Client: A phenylalanine in a loop near the start of the chain stands out at this site on ThiS, a thiamine biosynthesis protein from Actinomyces. I'd like to go through mutations in a 73-residue minibinder aimed at it.

The target sequence is: MIATFFDYTVEFSKVNQLSEVVSIMAQECPEFTDACLLDQKNLHPSVIVVVDGVVINQTRDSCLSGASSVEFLLQLSGG

The starting binder is: SSERMFKQRLRLIKYLIANGAEESLKKQYENMKKNRVSKKILRRILKELKKMKTENKDLLEMMMSMIEELIAQ

Predicted complex (target, then binder):
Amino acid sequence: MIATFFDYTVEFSKVNQLSEVVSIMAQECPEFTDACLLDQKNLHPSVIVVVDGVVINQTRDSCLSGASSVEFLLQLSGG
Amino acid sequence: SSERMFKQRLRLIKYLIANGAEESLKKQYENMKKNRVSKKILRRILKELKKMKTENKDLLEMMMSMIEELIAQ
Repeated sequence: MIATFFDYTVEFSKVNQLSEVVSIMAQECPEFTDACLLDQKNLHPSVIVVVDGVVINQTRDSCLSGASSVEFLLQLSGG
Repeated sequence: SSERMFKQRLRLIKYLIANGAEESLKKQYENMKKNRVSKKILRRILKELKKMKTENKDLLEMMMSMIEELIAQ
């Protein structure tokens, strides 16, 4: 499974929950923690999560069974 | 860098079009307008969107039209 934020890519053993991917990214990528997390654990609601090309609703801990990739994108709102 | 931000913005716009996320696309238009994204960058985005293949052709055309409007200003 691959997780991506900007130009950072982390490859890891397959996990089943979005929260597990977030934890791995927070551990491996300080920029992800700074930009995407509210409290070093929970994604900011403005972060767009894309699983195998599909935008998902991150207001729930989503099941990733069968997923190959997760991408985190910032909504570039404001100035 | 501006190249990093361009790539991120383009990837986001393409995903939003592919997923039918009209409201989020309008937010990206307002963001580009507010931040006065350069005509060079806008033309680069437009060029890449012209190559895009999607079932959501209405949203693709809407986004391209909004970008053309910003270029024309």

Consultant: That phenylalanine is the target's F6, and the binder's first helix lies across it and the neighbouring strands. The structures and binding effects here are all computed, so experiments would have to confirm them. Each variant is compared with the current lead, initially the starting binder.

Client: Would you keep the N19F variant or drop it?

Consultant: Drop it; predicted binding suffers. The binder's N19, on helix 1, hydrogen-bonds to the backbone of target G53 and V55 and rests against V54 and V55. Phenylalanine cannot make those bonds, which may be why the variant has no reliable placement.

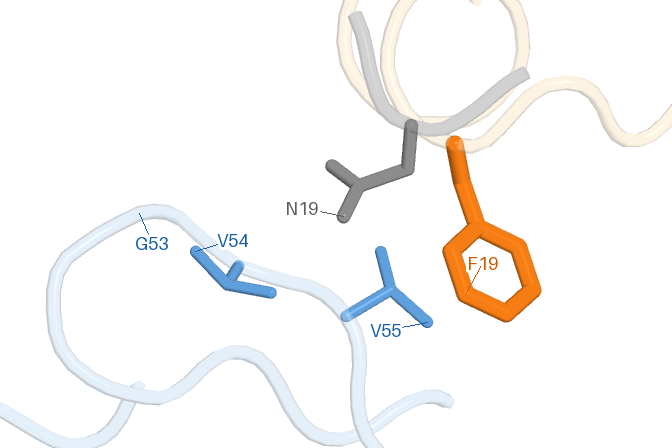
N19F near target G53, V54 and V55, with the old side chain gray, the new one orange and target residues blue. The close-ups each come from a single predicted structure, whose polar contacts are dashed; the description keeps to bonds found in a majority of the models.

Client: Is binding increased, decreased or unchanged with L12F?

Consultant: Sharply decreased, by prediction. L12, midway along helix 1, nestles against the target's I48, L73 and Q75. With phenylalanine the binding arrangement becomes uncertain, suggesting that the ring fits poorly despite being hydrophobic.

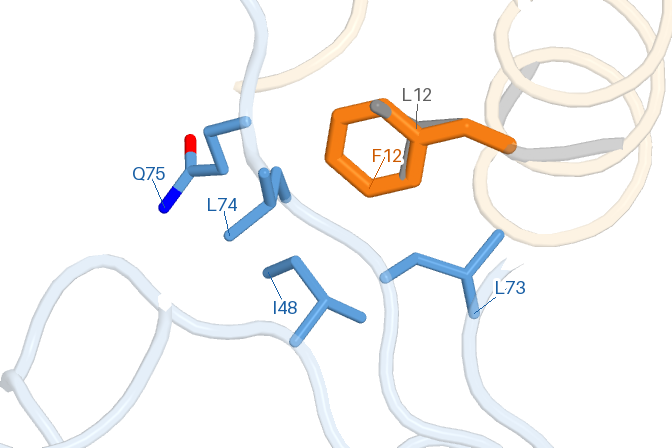
L12F laid onto the earlier design's pose, near target I48, L73, L74 and Q75.

Client: Is Q8N a gain-of-affinity mutation?

Consultant: Yes, predicted affinity improves, and this becomes the current lead. Q8 on helix 1 touches target F6 and L73. Asparagine keeps those contacts, adds L74 and hydrogen-bonds to its backbone. Being one carbon shorter probably puts the amide at the right distance.

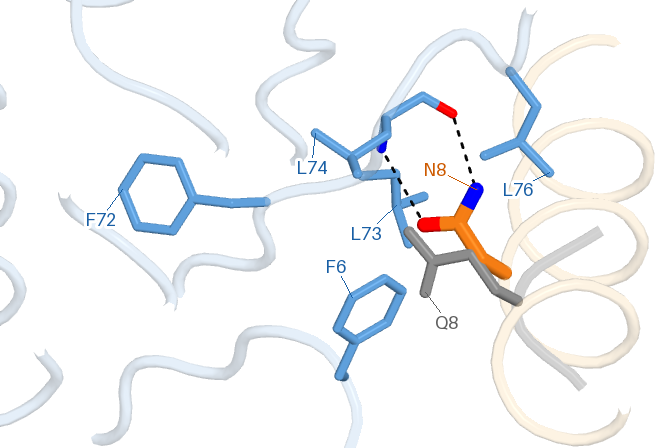
Q8N among target F6, F72, L73, L74 and L76.

Client: Suppose I say M5W would impair recognition of the target. True?

Consultant: True, and severely in the prediction. M5, early in helix 1, lies against target F6 and L76. The tryptophan variant has no dependable docking, perhaps because a rigid double ring cannot adapt to that surface as flexible methionine does.

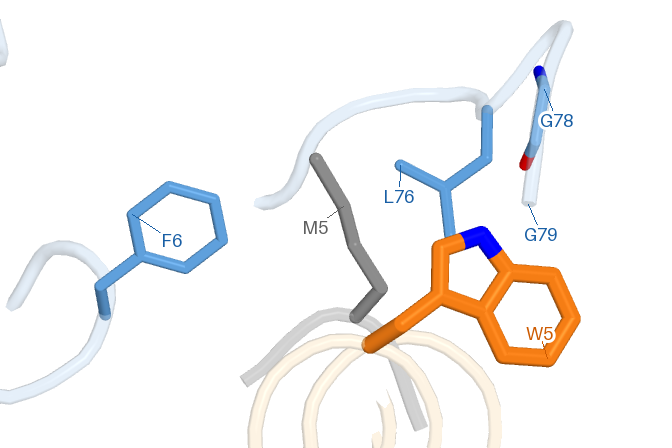
M5W laid onto the earlier design's pose, near target F6, L76, G78 and G79.

Client: Should I keep or drop N8G?

Consultant: Drop it; modelled binding suffers badly, and no clear pose emerges. Glycine removes the side chain that meets target F6, L73 and L74, including the amide bonded to L74's backbone. It may also loosen the helix.

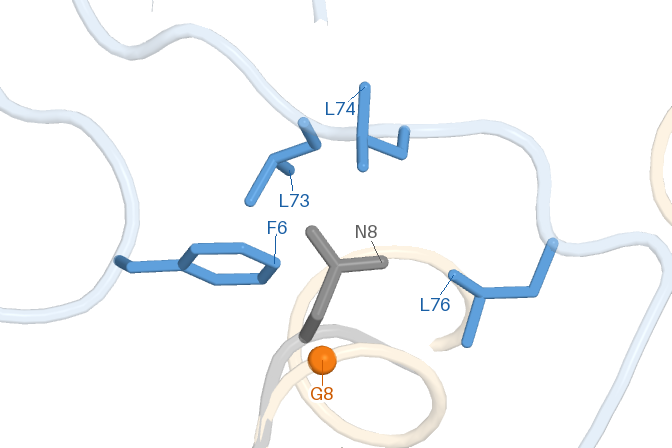
N8G laid onto the earlier design's pose, near target F6, L73, L74 and L76.

Client: How would you classify the effect of L12I?

Consultant: Predicted binding is essentially unchanged, so the current lead stays. Isoleucine still meets target I48 and L73, though it loses Q75, and the binder's N8 slips away from L73. An aliphatic side chain of the same size seems to cover what matters.

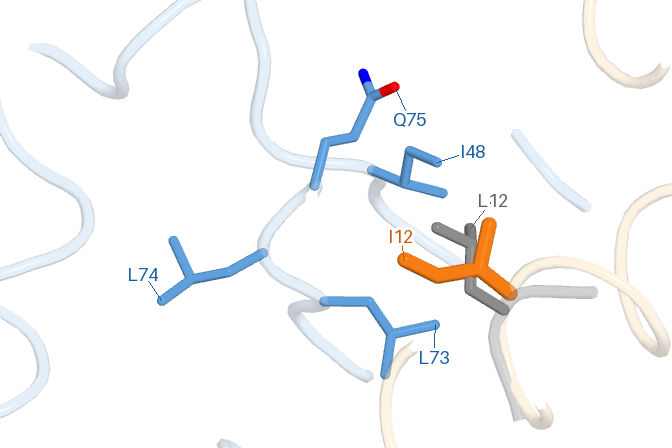
L12I beside target I48, L73, L74 and Q75.

Client: Does N8S gain affinity?

Consultant: No, it greatly reduces predicted affinity, and the binder's placement is doubtful. Serine can form hydrogen bonds, but is probably too short to replace asparagine against target F6 and the L74 backbone.

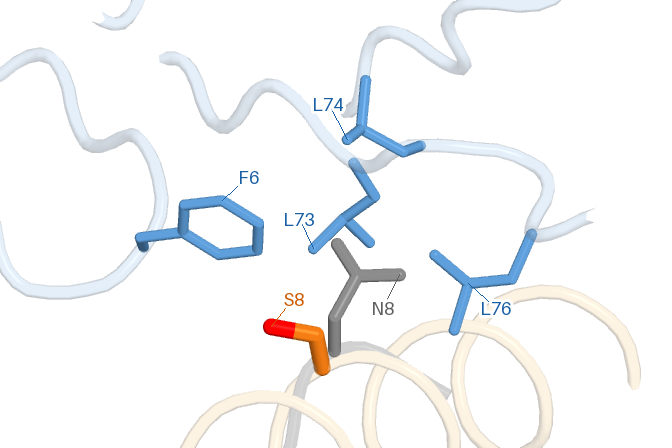
N8S laid onto the earlier design's pose, near target F6, L73, L74 and L76.

Client: True or false: S24D would impair recognition.

Consultant: False; recognition is predicted to improve, and S24D joins Q8N in the current lead. Neither serine nor aspartate at this helix 2 position touches the target consistently, so contacts don't explain the gain. An effect on the binder's own fold or charge is possible.

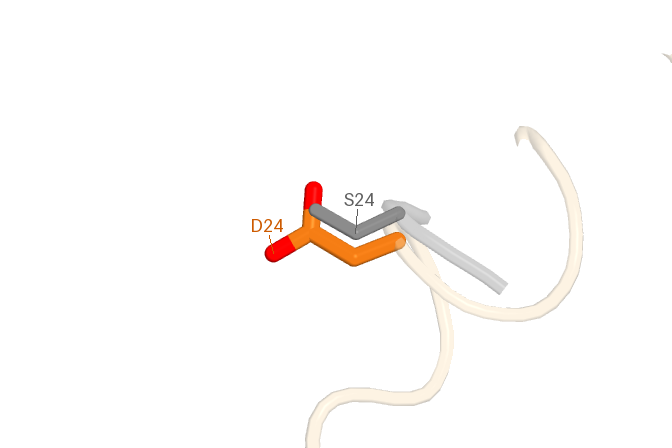
S24D, with no target residue close enough to draw.

Client: Would you keep R9K?

Consultant: Drop it; computed binding weakens. R9 on helix 1 leans on target L76, whereas lysine finds no lasting partner. The binder's Q28 gains a hydrogen bond to target Q75, evidently too little to compensate. Arginine's reach and flat end group seem to matter beyond its charge.

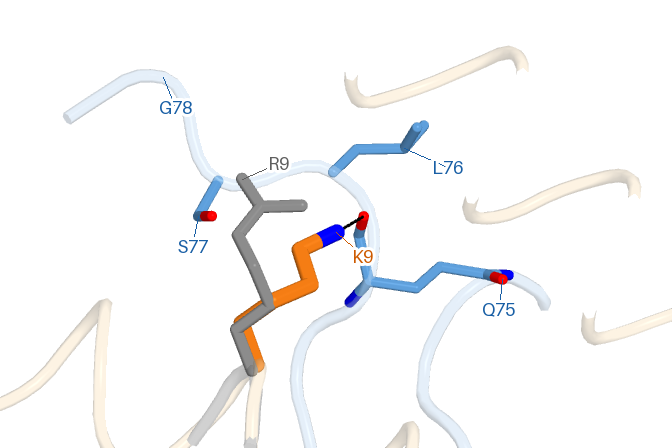
R9K near target Q75, L76, S77 and G78.

Client: Does Y15L leave binding increased, decreased or unchanged?

Consultant: Greatly decreased in the prediction. Y15 on helix 1 covers the target's V50, G53, E71 and L73 and hydrogen-bonds to E71. Leucine is hydrophobic but has neither ring nor hydroxyl, a likely reason the complex cannot be modelled with confidence.

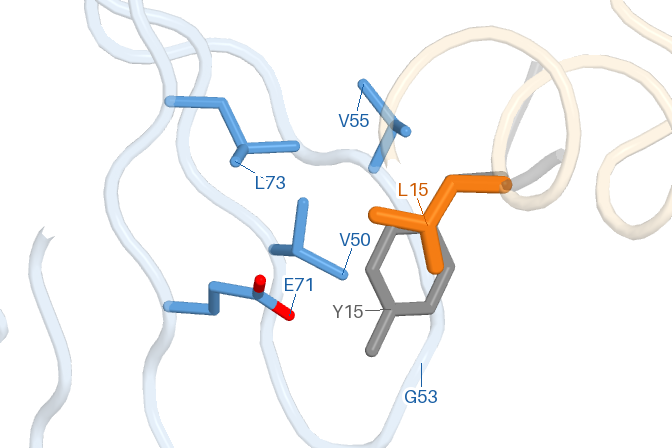
Y15L near target V50, G53, V55, E71 and L73.

Client: Is Y15K a gain-of-affinity mutation?

Consultant: No, expected affinity falls steeply. Lysine could in principle pair with target E71, but no convincing arrangement appears. A thin, charged chain is presumably a poor substitute for tyrosine's ring over target V50 and L73.

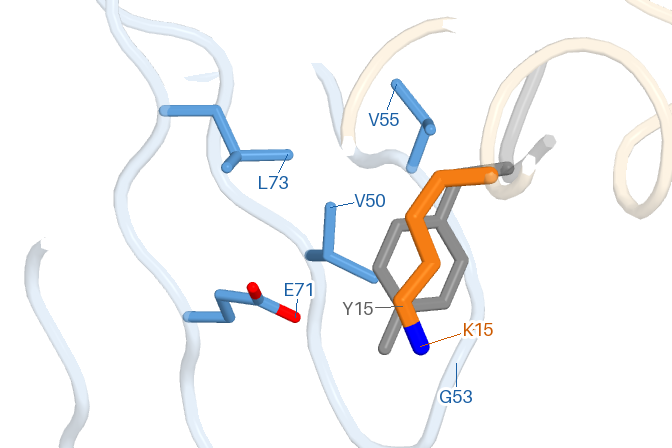
Y15K near target V50, G53, V55, E71 and L73.

Client: Is it true that N19S would impair recognition?

Consultant: True, predicted recognition is badly impaired. Serine keeps the hydrogen bond to the target's V55 backbone, but loses the one to G53 and the close fit against V54 and V55. Together with N19F, this suggests that the loop needs an amide able to bridge its backbone groups.

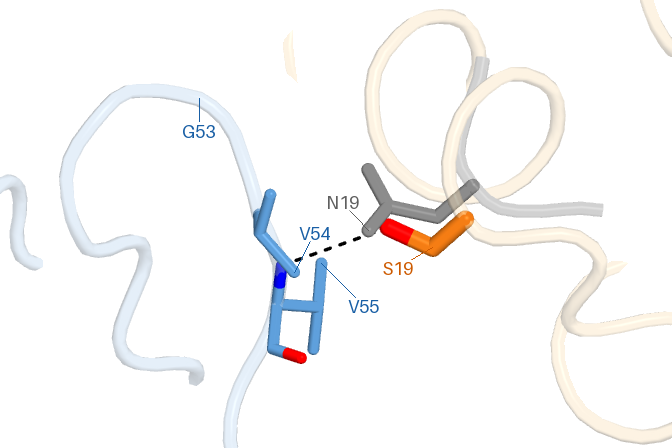
N19S beside target G53, V54 and V55.

Client: Keep or drop the N8Y variant?

Consultant: Drop it; predicted binding is far weaker, with no trustworthy pose. In the current lead, N8 sits against target F6 and L74 and bonds to the L74 backbone. Tyrosine is probably too bulky there, with its hydroxyl too far out to take over that bond.

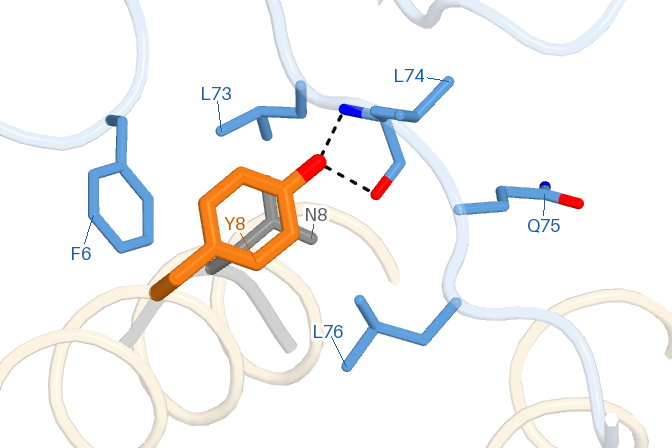
N8Y among target F6, L73, L74, Q75 and L76.

Client: How do you classify binding with N8A?

Consultant: Strongly decreased in the model, and the docking is unresolved. Alanine favors helices, so helix weakening alone is unlikely to explain the losses at this position. What glycine, serine, tyrosine and alanine all lack is an amide to offer the target's L74 backbone.

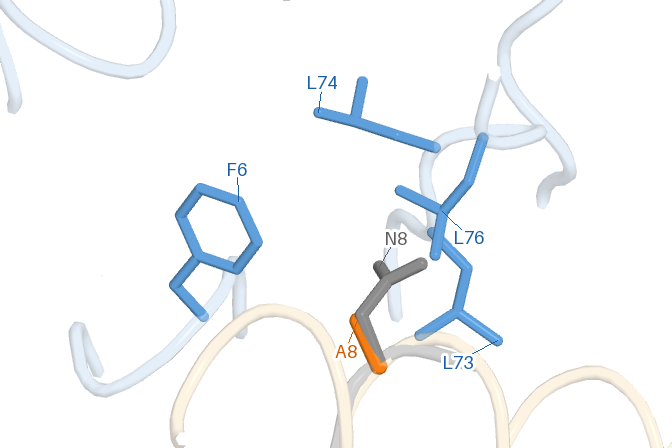
N8A laid onto the earlier design's pose, near target F6, L73, L74 and L76.

Client: Does L12W raise affinity?

Consultant: No, it cuts predicted affinity heavily. Leucine's fit against target I48 and L73 gives way to an uncertain placement. With isoleucine tolerated and both aromatics costly, the space appears limited to a medium aliphatic side chain.

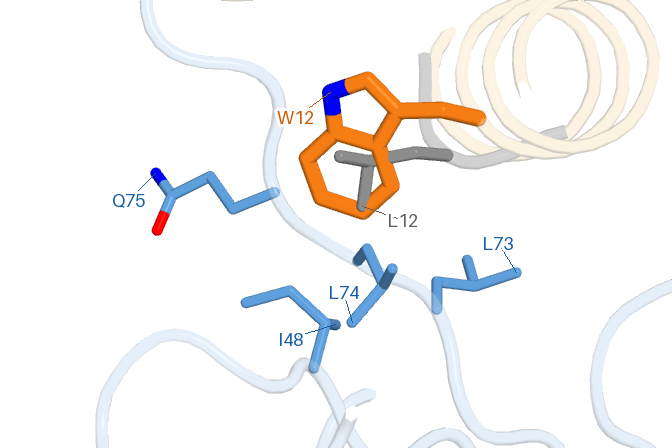
L12W near target I48, L73, L74 and Q75.

Client: My statement is that Y15W would impair recognition. True?

Consultant: True, computed recognition is much poorer, and the binder finds no well-defined position. Tryptophan is aromatic, but wider and without the hydroxyl. The target seems to need both tyrosine's shape over V50 and L73 and its hydrogen bond to E71.

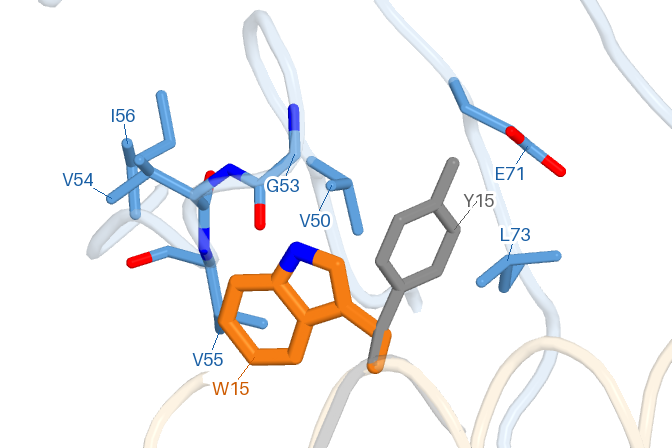
Y15W laid onto the earlier design's pose, near target V50, G53, V55, E71 and L73.

Client: And would you keep or drop N35G?

Consultant: Keep it; predicted binding improves greatly, making this the current lead. N35 on helix 2 presses against target G78, while glycine only grazes S77 and G78. The binder's R9 now hydrogen-bonds to the backbone of target L76 and G78, and N8 gains contact with L76. In exchange, binder M5 leaves target F6, and binder N31 loses its bond to the L76 backbone. Removing the side chain plausibly lets the target's tail settle against helix 1.

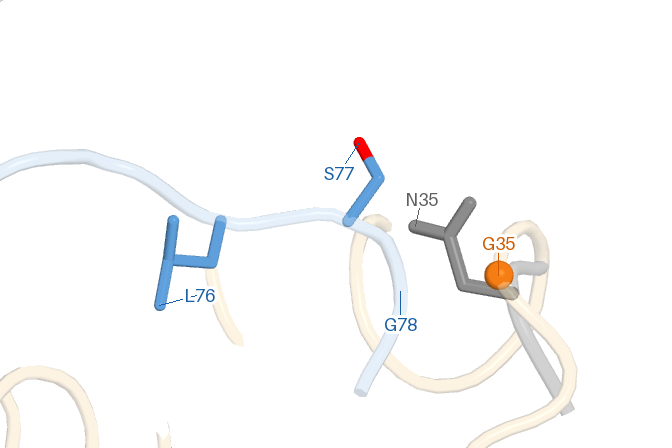
N35G near target L76, S77 and G78.

Client: Which design is best overall?

Consultant: The one carrying Q8N, S24D and N35G. It is predicted to bind far better than the starting binder, with a confidently modelled interface.

Its sequence is: SSERMFKNRLRLIKYLIANGAEEDLKKQYENMKKGRVSKKILRRILKELKKMKTENKDLLEMMMSMIEELIAQ

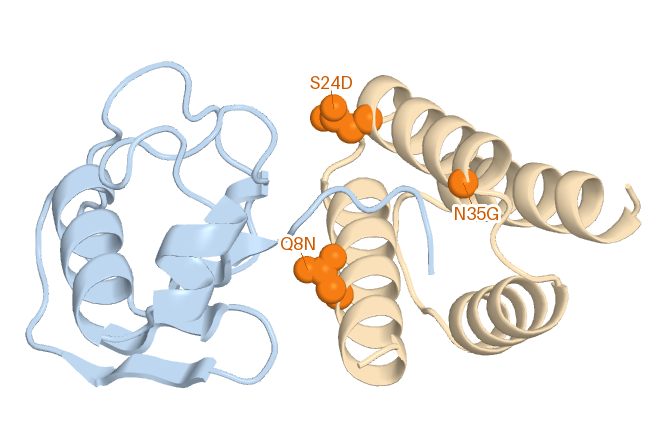
The final complex, with the target pale blue, the binder pale orange and the side chains that differ from the start as orange spheres.

Client: So what does this target want from a binder?

Consultant: The predictions favor a helix that combines close hydrophobic packing with hydrogen bonds to the target's backbone. That means asparagine at binder position 8 for target L74, and at 19 for target G53 and V55. Position 12 suits leucine or isoleucine against target I48 and L73, and 15 suits tyrosine, covering target V50 and bonding to E71. Methionine at 5 and arginine at 9 engage target L76.

On helix 2, the predictions prefer glycine at 35, beside the target's tail, and aspartate at 24, for reasons that remain unclear. The binder's R4 and R11 form salt bridges with target E31 and E71 respectively, and its Q28 bonds to target Q75, though no variant tests these positions.

The changes to avoid, by these predictions, are tryptophan at 5, aromatics at 8, 12 or 19, lysine at 9, leucine, lysine or tryptophan at 15, and shortening the asparagine at 8 or 19.